Biochemist: How does a binder grip exposed strands where greasy side chains lie among charges and open backbone groups? That is the problem at this site on primosomal replication protein N from Alteromonadaceae.

The target reads: MFENSLVIAGQIASQPVRKTSPAGIEHCYLVLEHSSEQLEAGLVRRVWCKIRVIASGQPITTQTNNLQLGMAIRVTGFIQRQEMASGVAQLVIHAKQIERLD

The starting nanobody, numbered sequentially along its chain, reads: EVQLQASGGGLVQAGGSLRLSCAASGSDFGIISMAWYRQSPGKERELVAKSSALGNNYADSVKGRFTISNDAAKNTVDLQMNSLKPEDTAVYYCNAQVLLVDWDRIDEEDVWGQGTQVTVSS

A model of the two together, with the target as the first chain:
């Protein structure tokens, strides 16, 4: 079994959306926008990306309370592929922990 | 599905003011950004102003004269247009980038409203 763990921080770039499944499981969905400077081979690389975040079920959805557009957060979770309606595959982070940074 | 309704256009004399408004409605969506674009005959549609988590952005030709503002509770964005010039004459379009959700899926989509005519007479 291979490790799959990502930690990424950024600003919430969408209004969070909450939806409860027919089975009663709460979900919270948002977009995280990340920017940073990273050292690579001794050189500074400017990094910018957006990643979609899904928080499903307790206890993680409690950590999504009061999240709003523009807040800075750190997300820890695992990466899963999702095929969009357009047919383009994208990566989604399934959150296991969310920390506010502000 | 998400729909945008724009209002507030019209005819005004140079130096005057107008306020455009746009409201987003639908289910299972979240606003990423809202923006105003404009298009004059024979020209490409251009960005006028955009409001997002990163703040507000304006075309150089409208800086200091136009102000974009939003009301997140109502999913609305307004464009206050002051000191209008004949060059501002165009069809103005509201745009929203939205997050769409369906259980374990999320997607992003651009949504456009119908245009509203702004005419500035000299």

Structural biologist: Every structure here is modelled, so every effect on binding is a prediction. Each mutant is built on and compared with the best design so far, the reference.

Biochemist: Does Ile106Arg+Asp107Asn in the binder's CDR3 tend to improve or spoil binding?

Structural biologist: It is predicted to spoil it badly. Ile106 lies against target Tyr29, Arg52 and Ile54, while Asp107 touches target Met84 and hydrogen-bonds to the Ala85 backbone. The mutant has no reliable placement, though arginine beside the target's Arg52 plausibly brings repulsion.

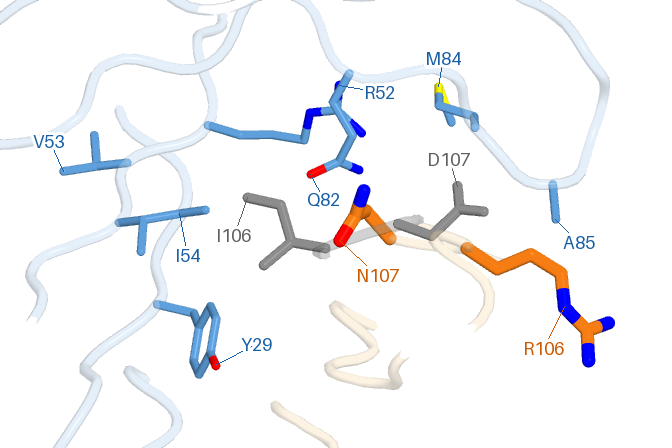
Ile106Arg+Asp107Asn is overlaid on the earlier pose near target Tyr29, Arg52 and Met84, with old side chains gray, new ones orange and target residues blue. Each close-up shows one of several predicted models, with close polar atoms joined by dashes; the discussion ignores those that don't recur across predictions.

Biochemist: What does Gln97Trp+Asp104Asn, also in CDR3, do to recognition?

Structural biologist: Predicted recognition suffers. Gln97 grazes target Lys50, whereas tryptophan finds no lasting partner. Asn104 gains a backbone hydrogen bond to target Gln82, and binder Arg105 reaches Met84 and Ala85, so the contacts leave the decline unexplained.

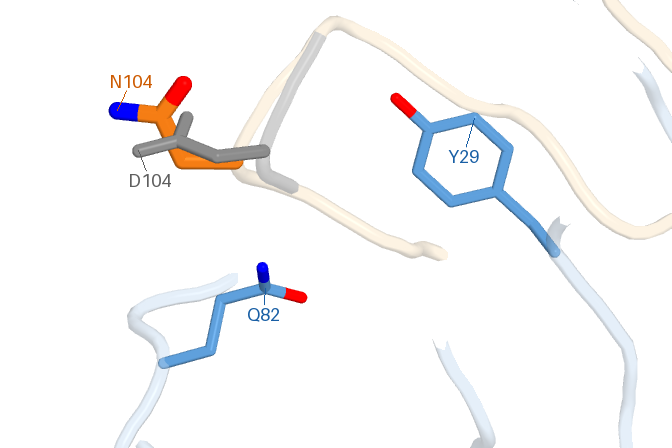
Asp104Asn is shown with target Tyr29 and Gln82.

Biochemist: Which way does Phe29Met+Val101Leu shift affinity?

Structural biologist: Neither way; predicted affinity is about the same. Binder position 29 in CDR1 stays peripheral, and leucine keeps valine's contacts with target Val17 and Tyr29. Binder Asp28 loses its salt bridge to Lys19 while Ile106 gains hydrophobic contacts, perhaps an even trade.

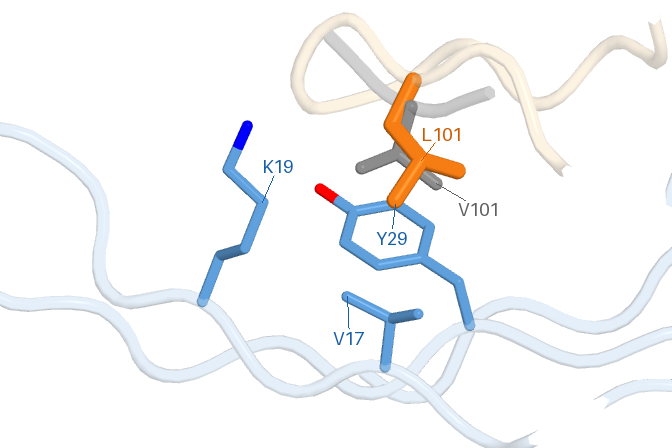
Val101Leu is shown with target Val17, Lys19 and Tyr29.

Biochemist: Would you expect Ile32Met+Leu54Arg to loosen the hold?

Structural biologist: No, the modelled hold tightens, and this becomes the reference. In CDR1, flexible Met32 keeps isoleucine's contact with target Ser14 and also reaches Val31. In CDR2, Leu54 only brushes target Glu33, whereas arginine forms a salt bridge with it. Either replacement could account for the gain.

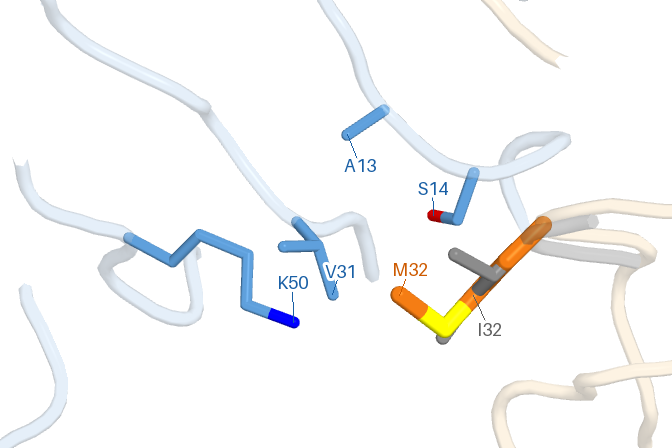
Ile32Met is shown with target Ser14 and Val31.

Biochemist: How does Ile31Ser+Glu108Trp look?

Structural biologist: Very poor; predicted binding deteriorates sharply. Binder Ile31 rests on target Gln15 and pairs with its backbone, while Glu108 forms salt bridges with target Lys50 and Arg52. The mutant has no dependable pose, perhaps because serine offers little packing and tryptophan no charge.

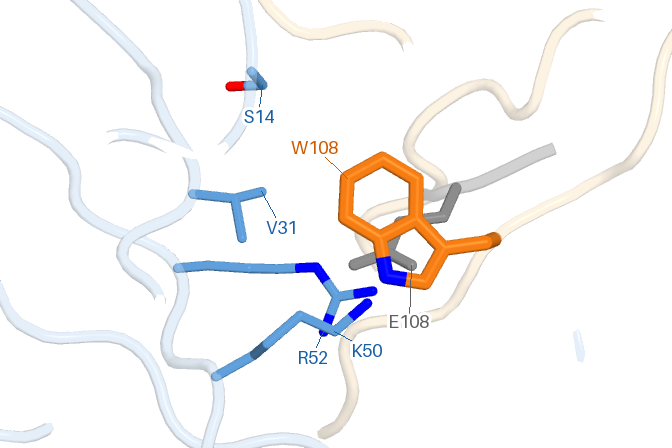
Glu108Trp is overlaid on the earlier pose near target Lys50 and Arg52.

Biochemist: Does Met32Glu+Ile106Phe help or harm binding?

Structural biologist: It is predicted to harm it. Glu32 trades the contact with target Val31 for a salt bridge to Lys50. Phe106 reaches further than isoleucine, to target Val53 and Val92, but binder Asp107 loses its bond to Ala85. The new contacts may not repay those losses.

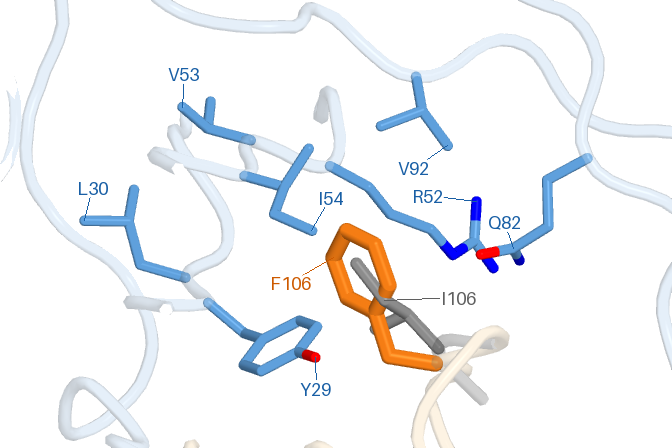
Ile106Phe is shown with target Tyr29, Arg52, Val53 and Val92.

Biochemist: How does Phe29Met+Gly30Arg in CDR1 affect recognition?

Structural biologist: Recognition is expected to suffer greatly. Both original residues merely skim target Val17, Gly30 also Gln15, and the mutant cannot be placed convincingly. Since Met29 appears earlier without net harm, I suspect the loop needs glycine's small size or backbone freedom.

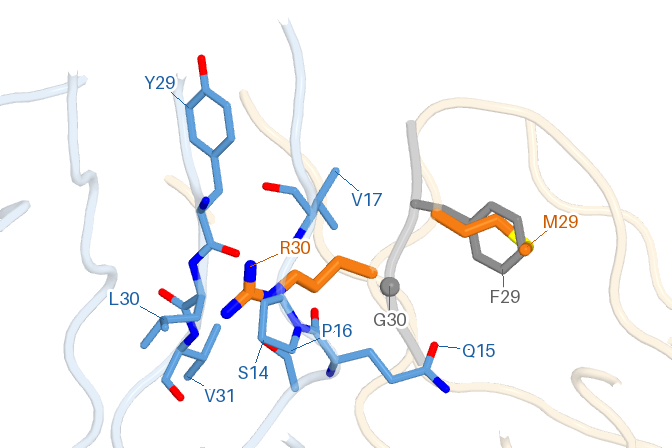
Phe29Met+Gly30Arg is overlaid on the earlier pose near target Gln15 and Val17.

Biochemist: Which direction does affinity take with Ile31Thr+Ile106Arg?

Structural biologist: Steeply downward, by prediction. Thr31 preserves the backbone pairing with target Gln15 but loses isoleucine's packing, and framework Asn75 loses its bond to Gln15 too. Arg106 still touches target Tyr29, Ile54 and Gln82, but leaves Arg52. Both positions may prefer a hydrophobic side chain.

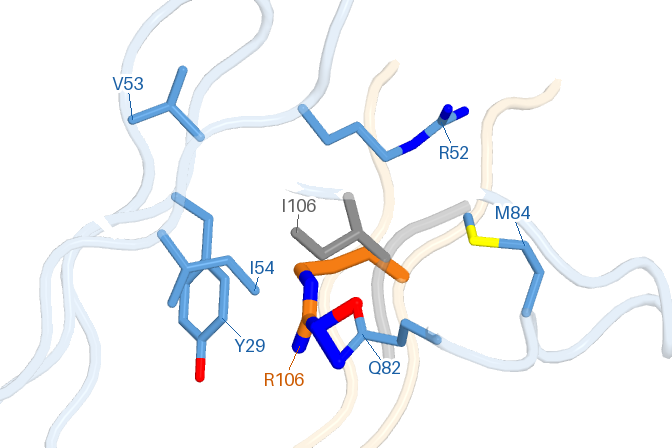
Ile106Arg is shown with target Tyr29, Arg52, Ile54 and Gln82.

Biochemist: Would Asp28Lys+Ile106Val loosen the grip?

Structural biologist: Yes, it loosens in the model. Lys28 in CDR1 gives up aspartate's salt bridge and puts a like charge near target Lys19. The shorter Val106 keeps target Tyr29 and Arg52 but loses Ile54 and Gln82. Either loss could matter.

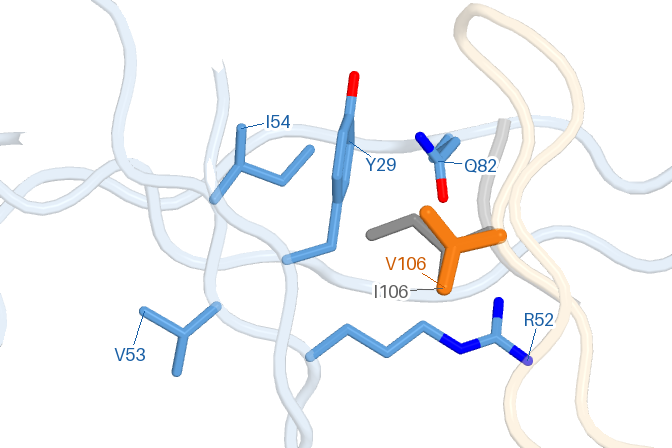
Ile106Val is shown with target Tyr29, Arg52, Ile54 and Gln82.

Biochemist: How does Phe29Tyr+Asp107Asn look for binding?

Structural biologist: Unremarkable, with predicted binding essentially unchanged. The binder's new tyrosine grazes target Val17 just as phenylalanine does. Asn107 retains target Met84 but drops the bond to Ala85. That bond seems dispensable here, which casts suspicion on Arg106 in the first mutant.

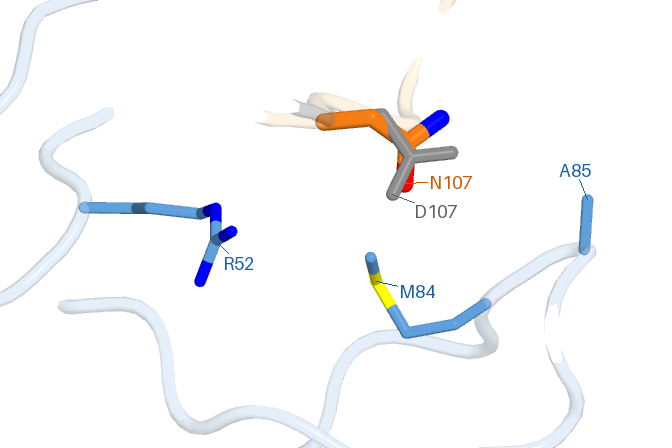
Asp107Asn is shown with target Met84 and Ala85.

Biochemist: Does Ser52Asp+Leu99Ile improve or spoil binding?

Structural biologist: It is predicted to improve it, giving a new reference. In CDR2, Ser52 has no persistent partner and aspartate just brushes target Leu69. In CDR3, Ile99 keeps target Ser14 and exchanges leucine's contacts with Tyr29, Leu30 and Val31 for Val17. Its branching may fit better, but the contacts offer no clear explanation.

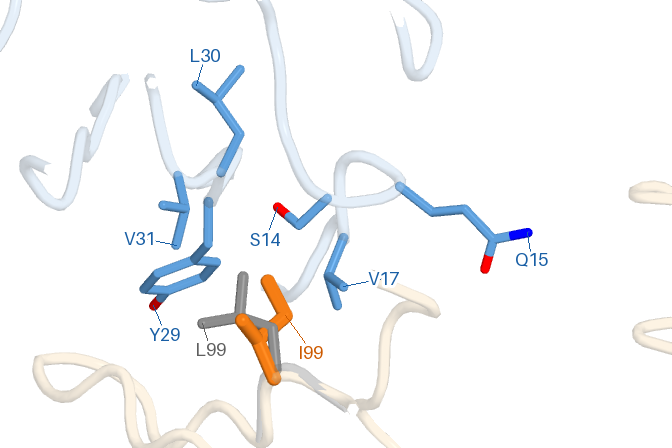
Leu99Ile is shown with target Ser14, Val17, Tyr29 and Val31.

Biochemist: What happens to recognition with Ile99Val+Arg105Asp?

Structural biologist: Predicted recognition suffers. Val99 keeps target Ser14 but falls short of Val17. Arg105 lies along target Gln82 and Ala85 and bonds to the Glu83 backbone, whereas aspartate hardly reaches that strand. Lost length may hurt at both positions.

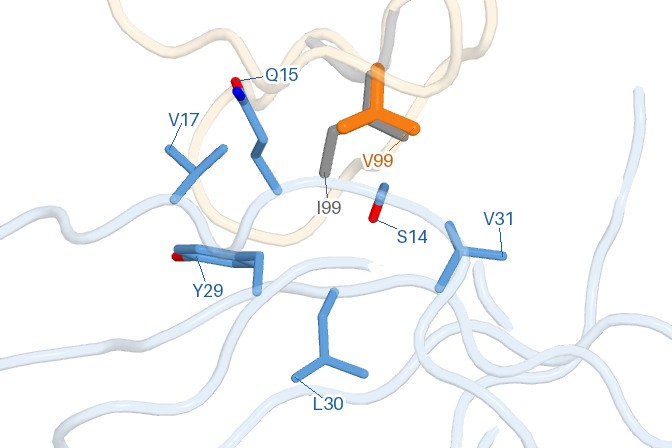
Ile99Val is shown with target Ser14 and Val17.

Biochemist: Where does Phe29Leu+Val101Phe send affinity?

Structural biologist: Far downward, in the prediction. Binder Leu29 remains marginal. Phe101 adds target Lys19 to valine's contacts, but binder Asp28 loses Lys19 altogether and Ile31 loses a bond to Gln15. The ring may crowd CDR1, though the broken salt bridge alone seems insufficient, since the Leu101 mutant tolerates that.

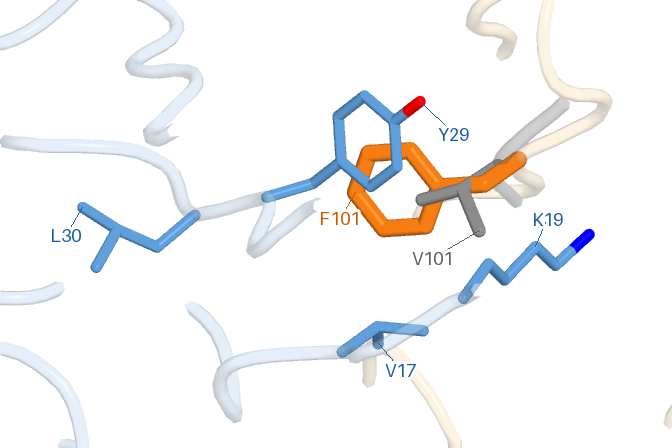
Val101Phe is shown with target Val17, Lys19 and Tyr29.

Biochemist: Would you expect Ala53Arg+Ile99Tyr to loosen the hold?

Structural biologist: Yes, the computed hold loosens greatly. Ala53 in CDR2 rests on target Leu69, and arginine adds a hydrogen bond to Gln11 and a salt bridge to Glu33. Tyr99 gains bonds to the target backbone at Gln15, Val17 and Tyr29. Yet binder Asn75 loses Gln15 and Ile106 its bond to Arg52, suggesting that the added bulk unseats other parts of the interface.

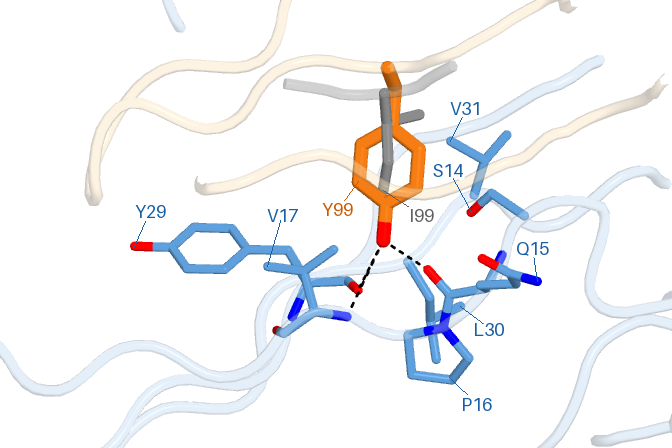
Ala53Arg+Ile99Tyr is represented by Ile99Tyr, shown with target Gln15, Val17 and Tyr29.

Biochemist: How does Gly30Ala+Val101Ile look?

Structural biologist: Very poor; predicted binding falls sharply. Gly30 sits near target Gln15 and Val17, and Val101 against Val17 and Tyr29, but the mutant finds no trustworthy pose. Leucine's earlier tolerance at 101 points toward the lost glycine, although isoleucine branches differently and could contribute.

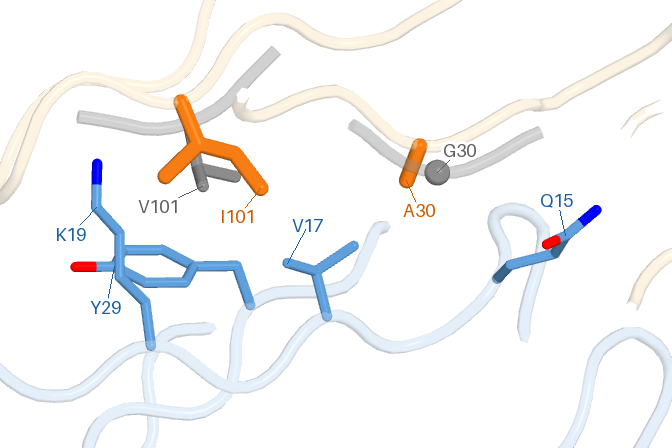
Gly30Ala+Val101Ile is shown with target Gln15, Val17 and Tyr29.

Biochemist: Does Trp103Asp+Asp107Glu in CDR3 help or harm binding?

Structural biologist: It is predicted to help, and it becomes the reference. Trp103 touches target Ser21 and Pro22 and makes a backbone bond to Tyr29, while aspartate has no stable contact. However, binder Asp104 now engages Tyr29, and Val101 reaches Lys19. The longer Glu107 regains target Met84 and the Ala85 backbone, contacts that have faded for Asp107. The loop may settle better, but neither replacement earns sole credit.

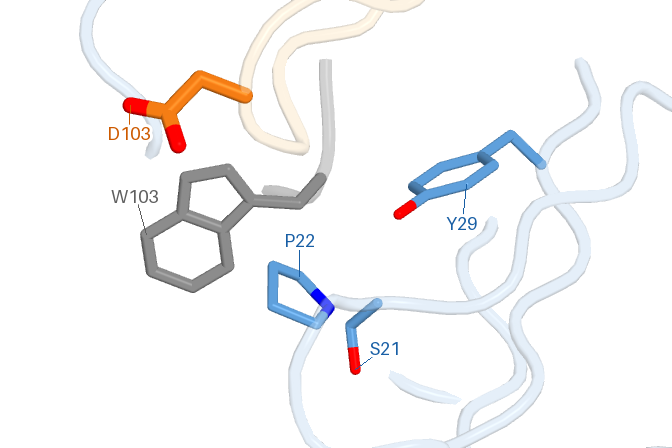
Trp103Asp is shown with target Ser21, Pro22 and Tyr29.

Biochemist: How does Ile106Tyr+Glu107Val affect recognition?

Structural biologist: Modelled recognition suffers badly. Tyr106 keeps isoleucine's contacts and adds bonds to the target backbone at Leu30 and Val53. Val107 retains target Met84 but its side chain cannot bond to Ala85, and binder Glu108 loses its salt bridge to Arg52. As with phenylalanine, a ring at 106 may disturb its neighbours.

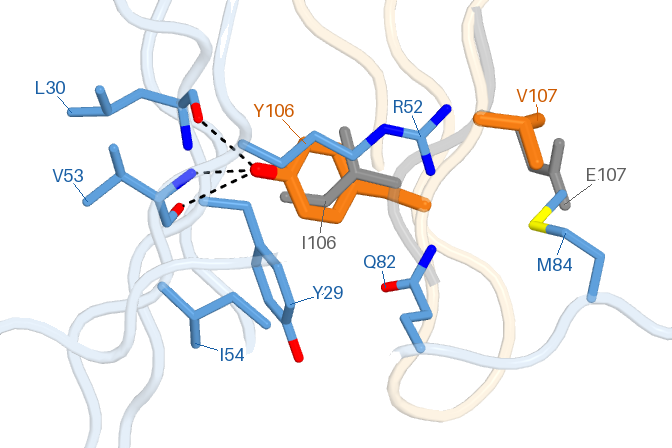
Ile106Tyr+Glu107Val is shown with target Leu30, Arg52, Val53 and Met84.

Biochemist: Which way does Gly30Leu+Ile99Val shift affinity?

Structural biologist: Sharply downward, by prediction. Gly30 borders target Gln15 and Ile99 touches Ser14 and Val17, but no credible pose emerges for the mutant. Val99 appears earlier with a pose intact, so replacing glycine again looks the likelier cause.

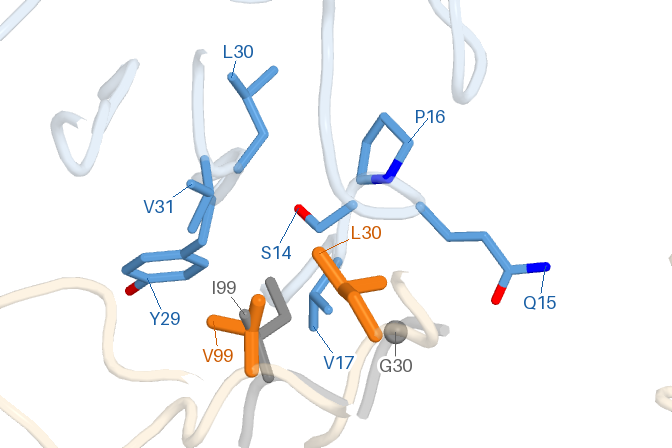
Gly30Leu+Ile99Val is overlaid on the earlier pose near target Ser14, Gln15 and Val17.

Biochemist: Which design comes out best?

Structural biologist: The one carrying Ile32Met+Ser52Asp+Leu54Arg+Leu99Ile+Trp103Asp+Asp107Glu. It is predicted to bind far better than the start, with a confidently modelled interface.

Its sequence is: EVQLQASGGGLVQAGGSLRLSCAASGSDFGIMSMAWYRQSPGKERELVAKSDARGNNYADSVKGRFTISNDAAKNTVDLQMNSLKPEDTAVYYCNAQVILVDDDRIEEEDVWGQGTQVTVSS

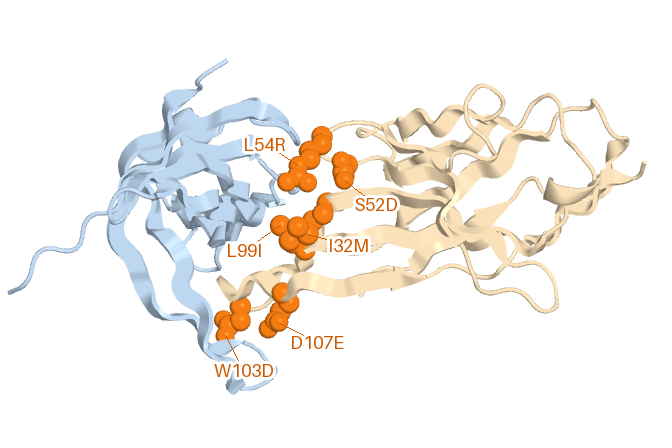
The final complex is shown with the target pale blue, the binder pale orange and side chains that differ from the start as orange spheres.

Biochemist: So what does this target want from a binder?

Structural biologist: The predictions favor moderately sized hydrophobic side chains on its strands: binder Ile31 at Gln15, Met32 at Val31, Ile99 and Val101 around Val17, and Ile106 against Tyr29 and Arg52, with backbone hydrogen bonds at 31 and 106. Around these they favor complementary charges: binder Asp28 for Lys19, Arg54 for Glu33, and Glu108 for Lys50 and Arg52. Long side chains at binder 105 and 107 reach the stretch from target Gln82 to Ala85.

They favor keeping binder Gly30 and a small residue at 53, and avoiding rings at 99, 101 and 106, arginine at 106, and small polar residues at 31. Because the replacements come in pairs, each preference is an inference, but extra contacts at one position repeatedly fail to pay when established ones are lost elsewhere.